Working through a 78-residue minibinder against an NlpC/P60 domain, one mutant at a time

The target is an NlpC/P60 domain-containing protein from Alphaproteobacteria; the chain used may be only one domain of it.

Target sequence: MHWATPYIGQPWSKHGQGPEAWNCWSFFRHVQQAHFEVETPMVPYADDLLVLARLFRDHQERGHWQPVTAYRDGDGVMMRTARYPIHVGVWLEVDGGRVLHCAAGSGVVCQSRRDLAANGWRIDGVYRHRGATS

Starting binder: FDQPLDEREAQLVLFGAAQQGDREEIRETIERLRRFLRAQYAAEEGPEAAQGRTDEVMDNAIRFVAESFPEVDLEAFR

In silico complex, binder last:
Amino acid sequence: MHWATPYIGQPWSKHGQGPEAWNCWSFFRHVQQAHFEVETPMVPYADDLLVLARLFRDHQERGHWQPVTAYRDGDGVMMRTARYPIHVGVWLEVDGGRVLHCAAGSGVVCQSRRDLAANGWRIDGVYRHRGATS
Amino acid sequence: FDQPLDEREAQLVLFGAAQQGDREEIRETIERLRRFLRAQYAAEEGPEAAQGRTDEVMDNAIRFVAESFPEVDLEAFR
């Protein structure tokens, strides 16, 4: 059984920090830390768009995350819909590629590219943490 | 806010309020943004430009966010 399976269906909450509920950032951070040994900067609650936008900008400017075109387990996936312009998930190299993420309305899901498109998600970019060696 | 806002950042602040769907919170956010941006532009560009610059940025933010939340009728907050 894949380690991601127990997370599926866990609920979303604006202020969620786990394990009872998550927002997109707290879930991403937890997965990176627990399963990929990647530390991300801690914002006490990165639950608003301004804080997330500044966090991502600062991390990219410092070179912690590098854009990639050949995806691997643990890569960060920046994506958006009409209603969620800044969102993040984790790339998993399963079944031709899926994104593990936590979103309002769905909770934690693991979606193929086809599933993402059907739910209105567009991938803005995929990034690898500088110290990630798998 | 603890540092100046650029126009995209102002849009994101309003976007976040619209996601909550609470019309009173949206109104309060617009008022807070207008106050903050007016002070910011007065310091950056002088008091004569501040109102016009603030109005331009807020009109653009409302228009941008309204496209994503048509059910909220954000244009009514102009």

The site combined a greasy patch with a good deal of positive charge. On the target, L49, L50, A53 and R54 sat in helices, while W12, K14, H15, Y45, A46, D47, R57, R83, Y84, P85 and I86 sat in loops. The starting binder approached with its N-terminal loop, its first helix and the end of its third helix. F1, L5 and V13 lay against target L50, L12 touched L49 and I86, and F15 covered L49, R83 and P85. Acidic D2, E9 and E71 paired with target arginines.

Nobody has measured any of this: the structures and the binding outcomes alike are computed predictions. Each mutant below was built on the reference, meaning the best design so far, and took its place only if its predicted binding was stronger.

The first mutant carried Q19->M, in helix 1. Predicted binding was far weaker, and the reference stayed. Q19 had used its side chain to hydrogen-bond the backbone of target R83 while resting on Y84. Methionine can't make that kind of hydrogen bond, which probably mattered, though the new side chain had no reliable modelled position.

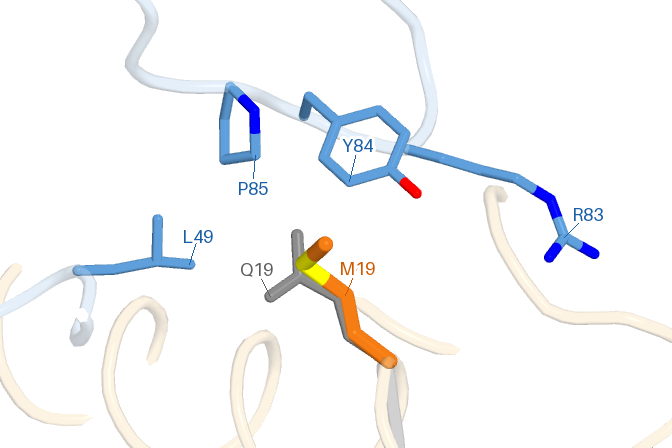
Close-up of Q19->M laid onto the earlier design's pose, old side chain gray, new one orange, and target residues L49, R83, Y84 and P85 blue. Here and below, any dashes link polar atoms that lie close in one sampled model; a bond that most other predictions lack is treated as absent in the text.

L5->R, in the N-terminal loop, was tested alone. This too gave far weaker predicted binding, so the reference was kept. L5 had sat against target L50, a purely greasy contact. Arginine brings a positive charge to a spot with R54 nearby, a likely reason for the loss, although the model didn't settle where it went.

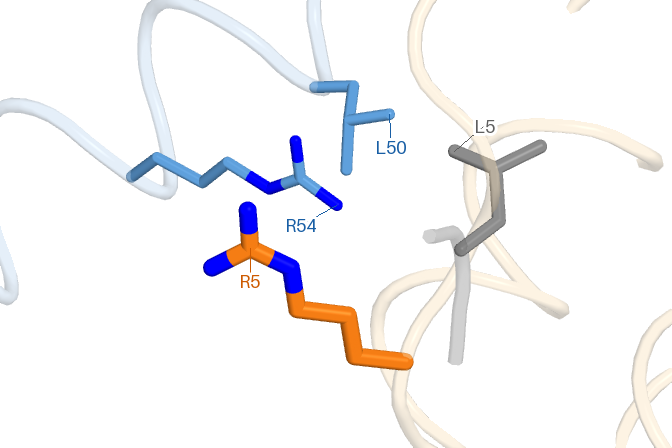
Close-up of L5->R with target residues L50 and R54.

Next was F1->I + L5->R + L12->H. Predicted binding was far weaker and nothing was carried forward. All three original side chains made greasy contacts: F1 and L5 with target L50, L12 with L49 and I86. L5->R had already been far weaker by itself, so this mutant says little about isoleucine at 1 or the more polar histidine at 12.

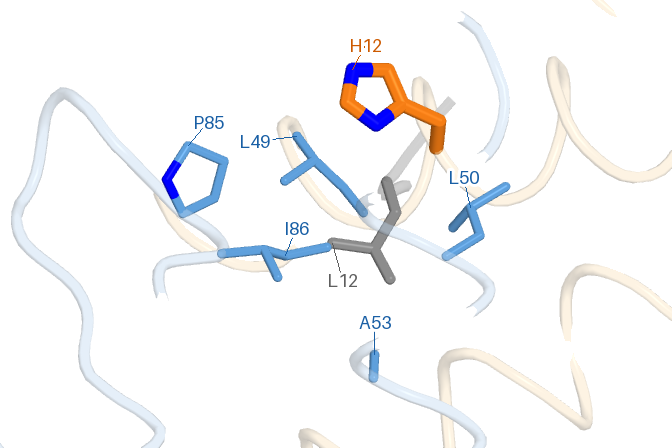
Close-up of L12->H with target residues L49, L50, A53, P85 and I86.

The mutant L5->D + Q19->W + F69->E had far weaker predicted binding as well, leaving the reference in place. It put a charge where L5 had touched target L50, removed the Q19 amide that bonded to the R83 backbone, and swapped the F69 ring, which lay on R83, for an acid. Losing the greasy contact at 5 is a plausible contributor, but the three effects can't be separated.

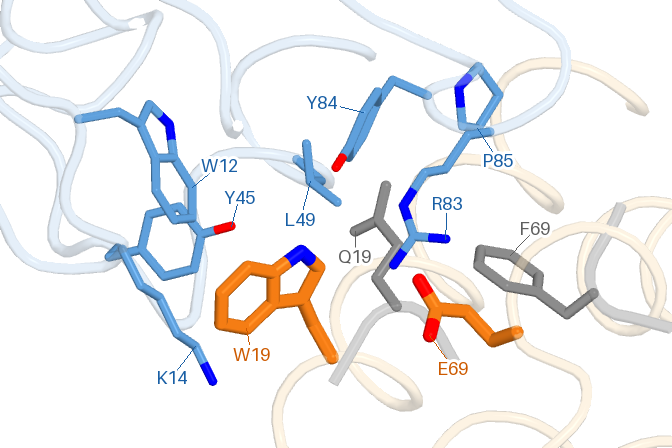
Close-up of Q19->W and F69->E with target residues W12, K14, Y45, L49, R83, Y84 and P85.

E9->M + F15->L + F69->L came next, and its predicted binding was far weaker; the reference stood. E9, in helix 1, had formed salt bridges with target R54 and R57 while its chain touched L50. Methionine has no charge to offer those arginines, a probable cost. F15 and F69 also lost their aromatic rings, so the blame remains shared.

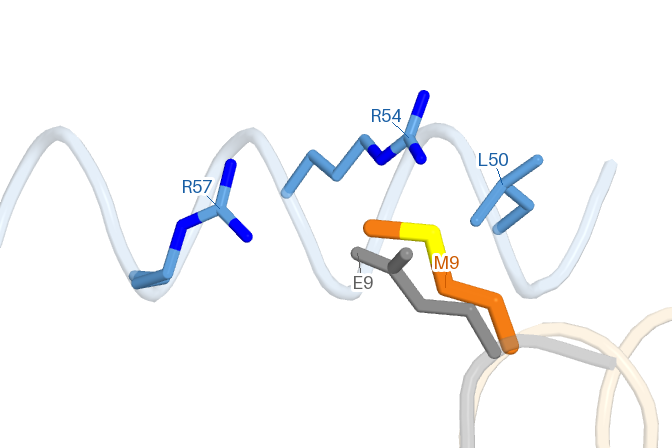
Close-up of E9->M laid onto the earlier design's pose, with target residues L50, R54 and R57.

Q20->R was a single replacement in the loop after helix 1. Predicted binding was weaker, though not drastically so, and the reference was retained. Q20 had lain against target K14. Arginine there sets positive against positive, and that repulsion probably explains the drop.

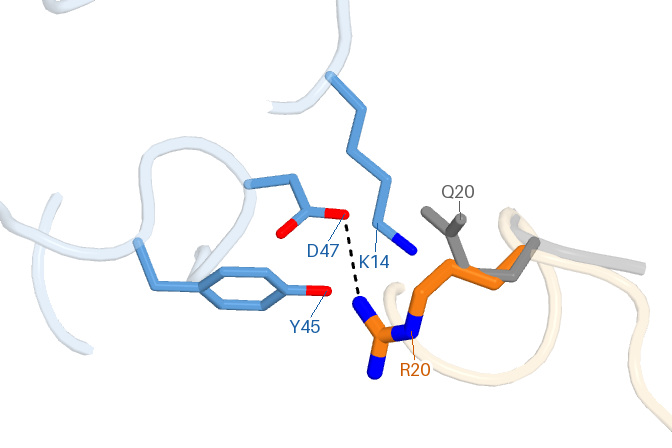
Close-up of Q20->R with target residues K14, Y45 and D47.

In F1->L + E9->D + F69->W, predicted binding was far weaker, and the reference didn't move. Aspartate keeps the negative charge of E9 but is one carbon shorter, so it may have reached R54 and R57 less well. F1 and F69 changed at the same time, and none of the new side chains had a dependable modelled position, so that stays a guess.

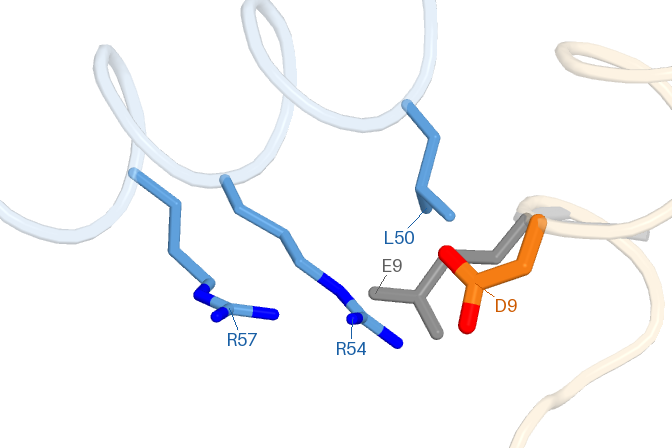
Close-up of E9->D laid onto the earlier design's pose, with target residues L50, R54 and R57.

D2->E, near the N-terminus, left predicted binding essentially unchanged, and the reference was kept as it was. D2 had formed a salt bridge with target R54, whereas E2 made no lasting contact with the target. Losing that bridge at so little cost suggests it contributed little.

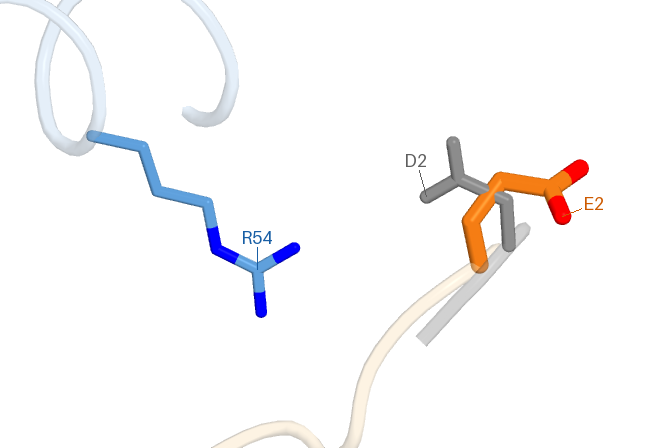
Close-up of D2->E with target residue R54.

The mutant L5->A + F15->W + E71->H was predicted to bind far more weakly, so the reference remained. Alanine is too small to cover L50 as leucine did, and histidine gives up the firm negative charge that E71 had offered target R83. Either could have hurt. With both present, the result is no verdict on tryptophan at 15.

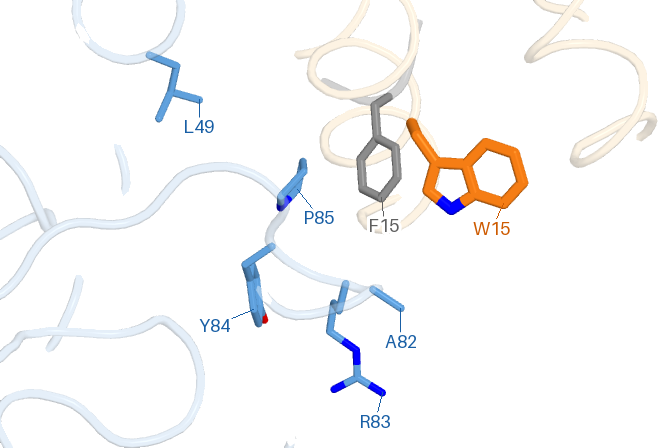
Close-up of F15->W with target residues L49, A82, R83, Y84 and P85.

F15->V was then tried alone, in the middle of helix 1. Predicted binding was stronger, and this mutant became the reference. V15 still touched target L49 and P85 but gave up F15's contact with R83. Fewer contacts don't explain a gain, and the model offers no clear reason for it.

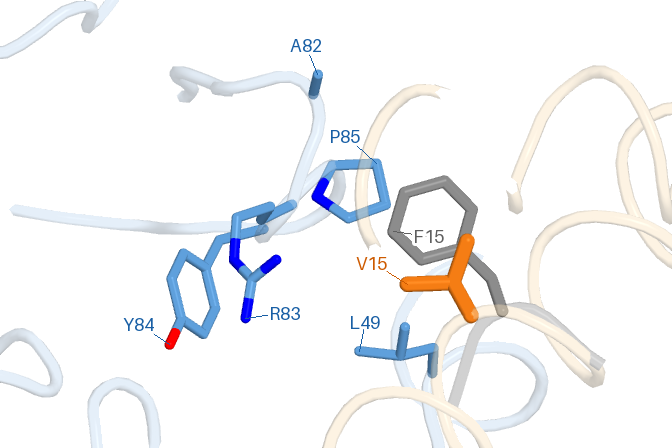
Close-up of F15->V with target residues L49, A82, R83, Y84 and P85.

On that new reference, Q3->L + Q20->M + F69->M gave far weaker predicted binding and was dropped. L3 rested on target R54, and M69 still covered R83. M20 touched W12 and K14 but lost the hydrogen bond Q20 had made to K14. The backbone hydrogen bond from S68 to R83 also vanished. Trading polar contacts for greasy ones beside charged residues probably didn't pay, though the mutant doesn't show which replacement did the damage.

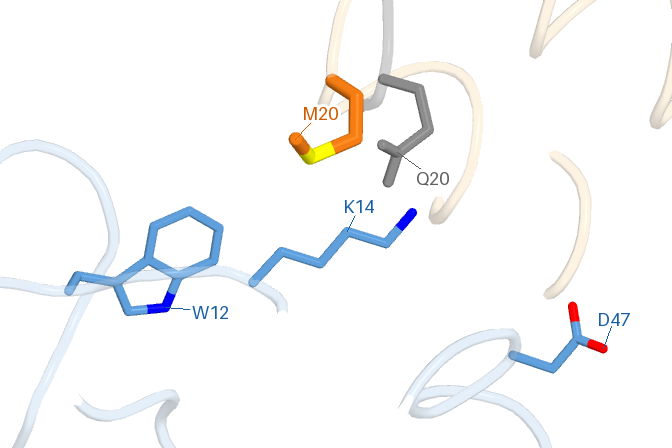
Close-up of Q20->M with target residues W12, K14 and D47.

V15->W + Q20->D followed. Predicted binding was stronger, and both replacements were carried into the reference. W15 covered target L49, Y84 and P85, and its side chain hydrogen-bonded the backbone of R83. D20 formed a salt bridge with K14, a natural match of charges. Elsewhere, D6 gained a salt bridge with R57, the backbone of A17 bonded to K14, and Q19 moved from Y84 and R83 to W12. The two replacements arrived together, so the gain can't be divided between them.

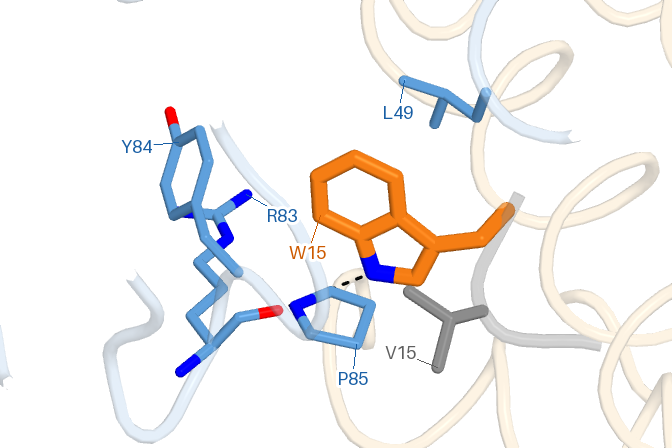
Close-up of V15->W with target residues L49, R83, Y84 and P85.

The mutant D22->I + E25->Q + S68->N showed far weaker predicted binding, and the reference held. E25, in helix 2, had a salt bridge with target K14 and hydrogen bonds to H15 and Y45; Q25 kept no steady contact, and neither did I22. N68 only grazed A82 and R83, where S68 had hydrogen-bonded. The D6 bridge to R57 went too. Removing two acids near K14 likely hurt, but S68->N muddies the picture.

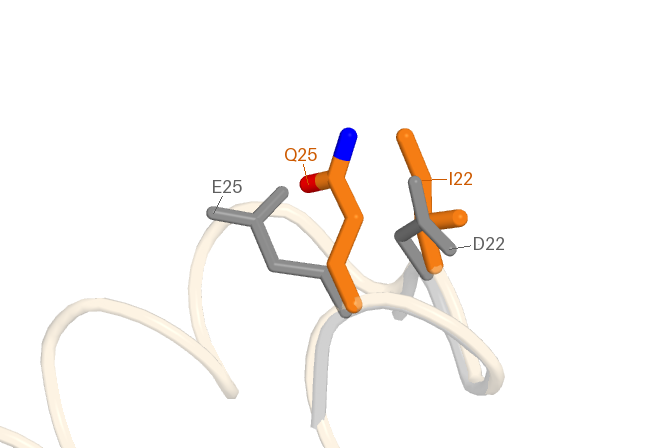
Close-up of E25->Q and D22->I with the old binder laid onto the new pose, where no target residue is close enough to be drawn.

Q3->E + G16->M + D20->Q was next. Predicted binding was far weaker, so the reference was unchanged. D20->Q removed the charge that had paired with target K14. G16 had sat close to K14 and L49 with no side chain at all, and methionine adds bulk there. Either is a reasonable suspect; the modelled pose was too uncertain to choose.

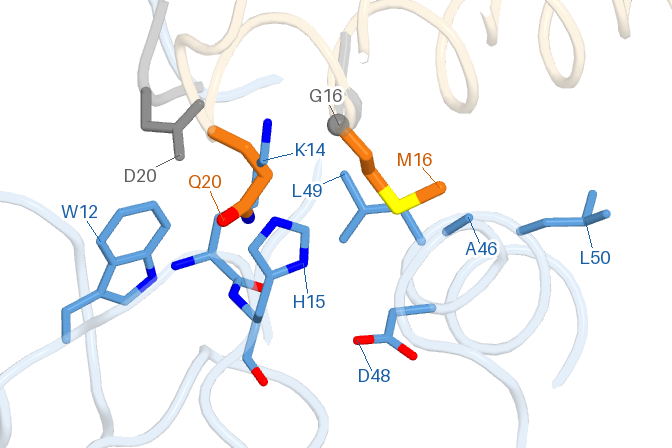
Close-up of G16->M and D20->Q laid onto the earlier design's pose, with target residues W12, K14, H15, A46, D48, L49 and L50.

With D6->E + L12->E + R32->V, predicted binding was again far weaker and the reference stayed. L12 had rested on target P85 and I86, where a charged glutamate is a poor fit. R32, in helix 2, had a salt bridge with D47 that valine can't make. D6->E kept its charge, so it looks the mildest of the three, but it wasn't tested alone.

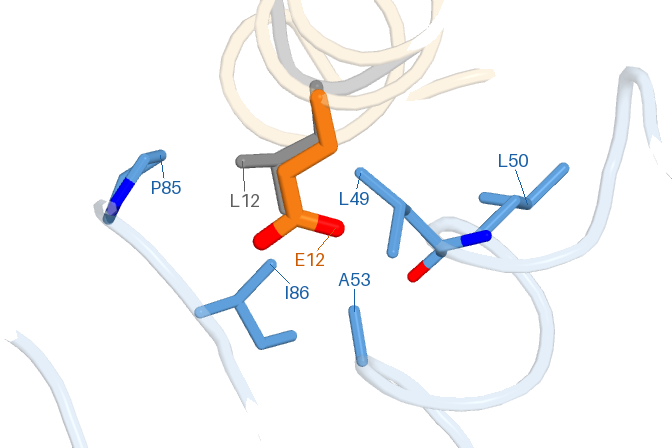
Close-up of L12->E laid onto the earlier design's pose, with target residues L49, L50, A53, P85 and I86.

R8->E + V13->L + E25->D was predicted to bind more strongly, and all three replacements entered the reference. R8 had sat near target R80, like charge facing like; E8 ended that clash without making a steady contact of its own. L13 still covered L50. D25 kept the salt bridge with K14 and the hydrogen bond to H15, losing only the one to Y45. Relief of the repulsion at 8 may have helped, but the shares are unknown.

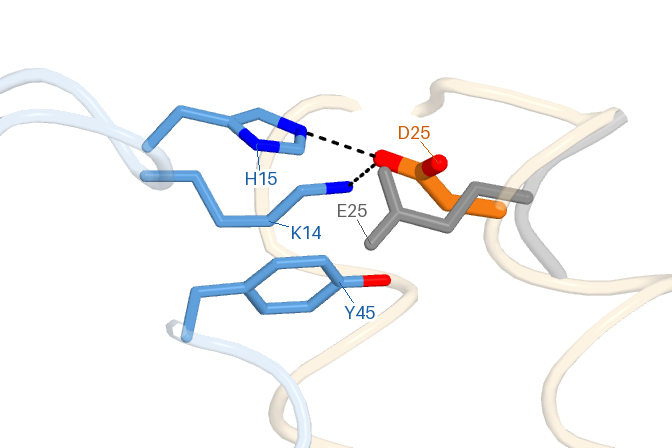
Close-up of E25->D with target residues K14, H15 and Y45.

D6->W + L12->P + S68->E gave far weaker predicted binding, and the reference was kept. Proline disrupts helices, and position 12 lies within helix 1, so L12->P is a likely culprit. D6 also lost the charge that had paired with target R57, and S68 its small hydroxyl beside R83, so the blame can't be pinned down.

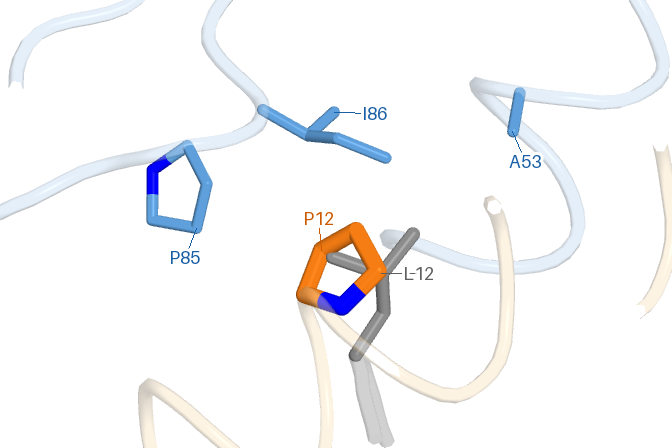
Close-up of L12->P with target residues A53, P85 and I86.

For D6->Y + A17->V, predicted binding was far weaker, and the reference remained. Tyrosine can't replace D6's salt bridge with target R57. A17 had reached K14 through its backbone, and valine adds bulk at that point. Both are plausible causes, and the mutant doesn't separate them.

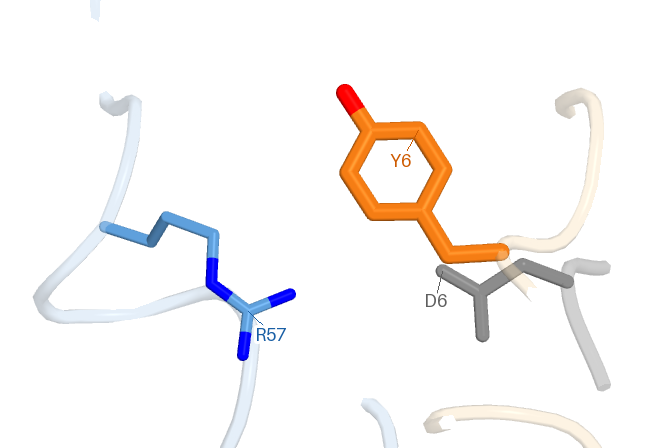
Close-up of D6->Y with target residue R57.

Last came F1->L + D20->E + D22->E. Predicted binding was far weaker, so nothing changed. E20 left K14 and lay on W12, while E22 took up a salt bridge with K14 and a hydrogen bond to H15. L1 touched L50 only loosely, and S68 lost its side-chain bond to the R83 backbone. One acid replaced another at K14, so the charge pairing alone doesn't explain the fall; the looser fit at 1 may be part of it.

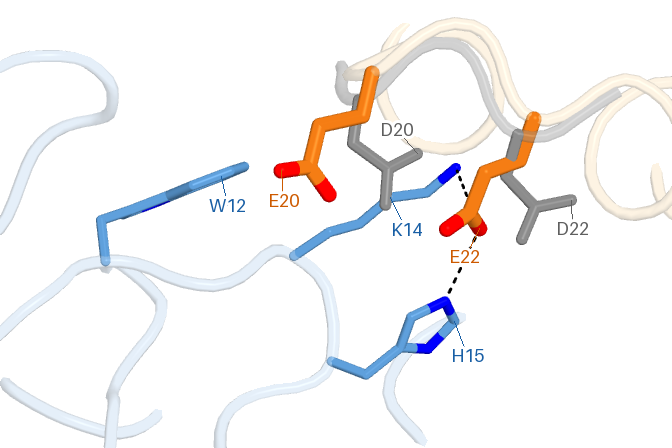
Close-up of D20->E and D22->E with target residues W12, K14 and H15.

The best design overall was therefore the reference set by R8->E + V13->L + E25->D. It also carried W15 and D20, and its predicted binding was far stronger than the starting binder's.

Final binder: FDQPLDEEEAQLLLWGAAQDGDREDIRETIERLRRFLRAQYAAEEGPEAAQGRTDEVMDNAIRFVAESFPEVDLEAFR

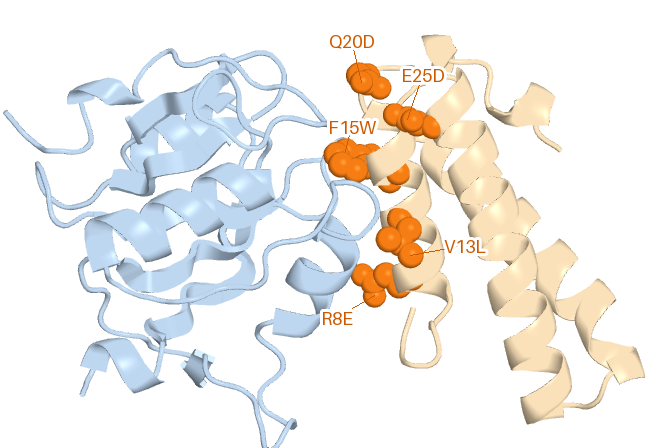
The whole final complex, target pale blue and binder pale orange, with the side chains that differ from the start as orange spheres.

What did this target want, as far as the predictions go? First, greasy side chains over L50, P85 and I86. F1, L5, L12 and L13 filled that role. Leucine at 5 has the clearest support, since arginine there was far weaker by itself. Position 12 never tolerated a polar, charged or proline replacement, but always in company. Position 15 sat over L49 and P85: valine beat phenylalanine directly, and tryptophan then did better still alongside D20, so size alone isn't the rule.

Second, acids facing the target's basic residues. D6 and E9 paired with R57 and R54, D20 and D25 with K14, and E71 with R83. Aspartate at 20 belonged to a stronger mutant, while arginine there was weaker by itself. The exact acid seemed to matter at some positions, but D20->E and E9->D were only tested in groups. Not every salt bridge counted, as D2->E showed.

Third, polar side chains near R83 and W12. Q19 shouldn't become methionine, and S68 is best left small and able to hydrogen-bond, though its replacements were never isolated. F69 over R83 and R32 beside D47 also look worth keeping, with the same doubt.

What the predictions favor avoiding is positive charge next to K14 or R80, charge in the greasy patch, and added bulk at G16 or A17, the last resting on grouped mutants only.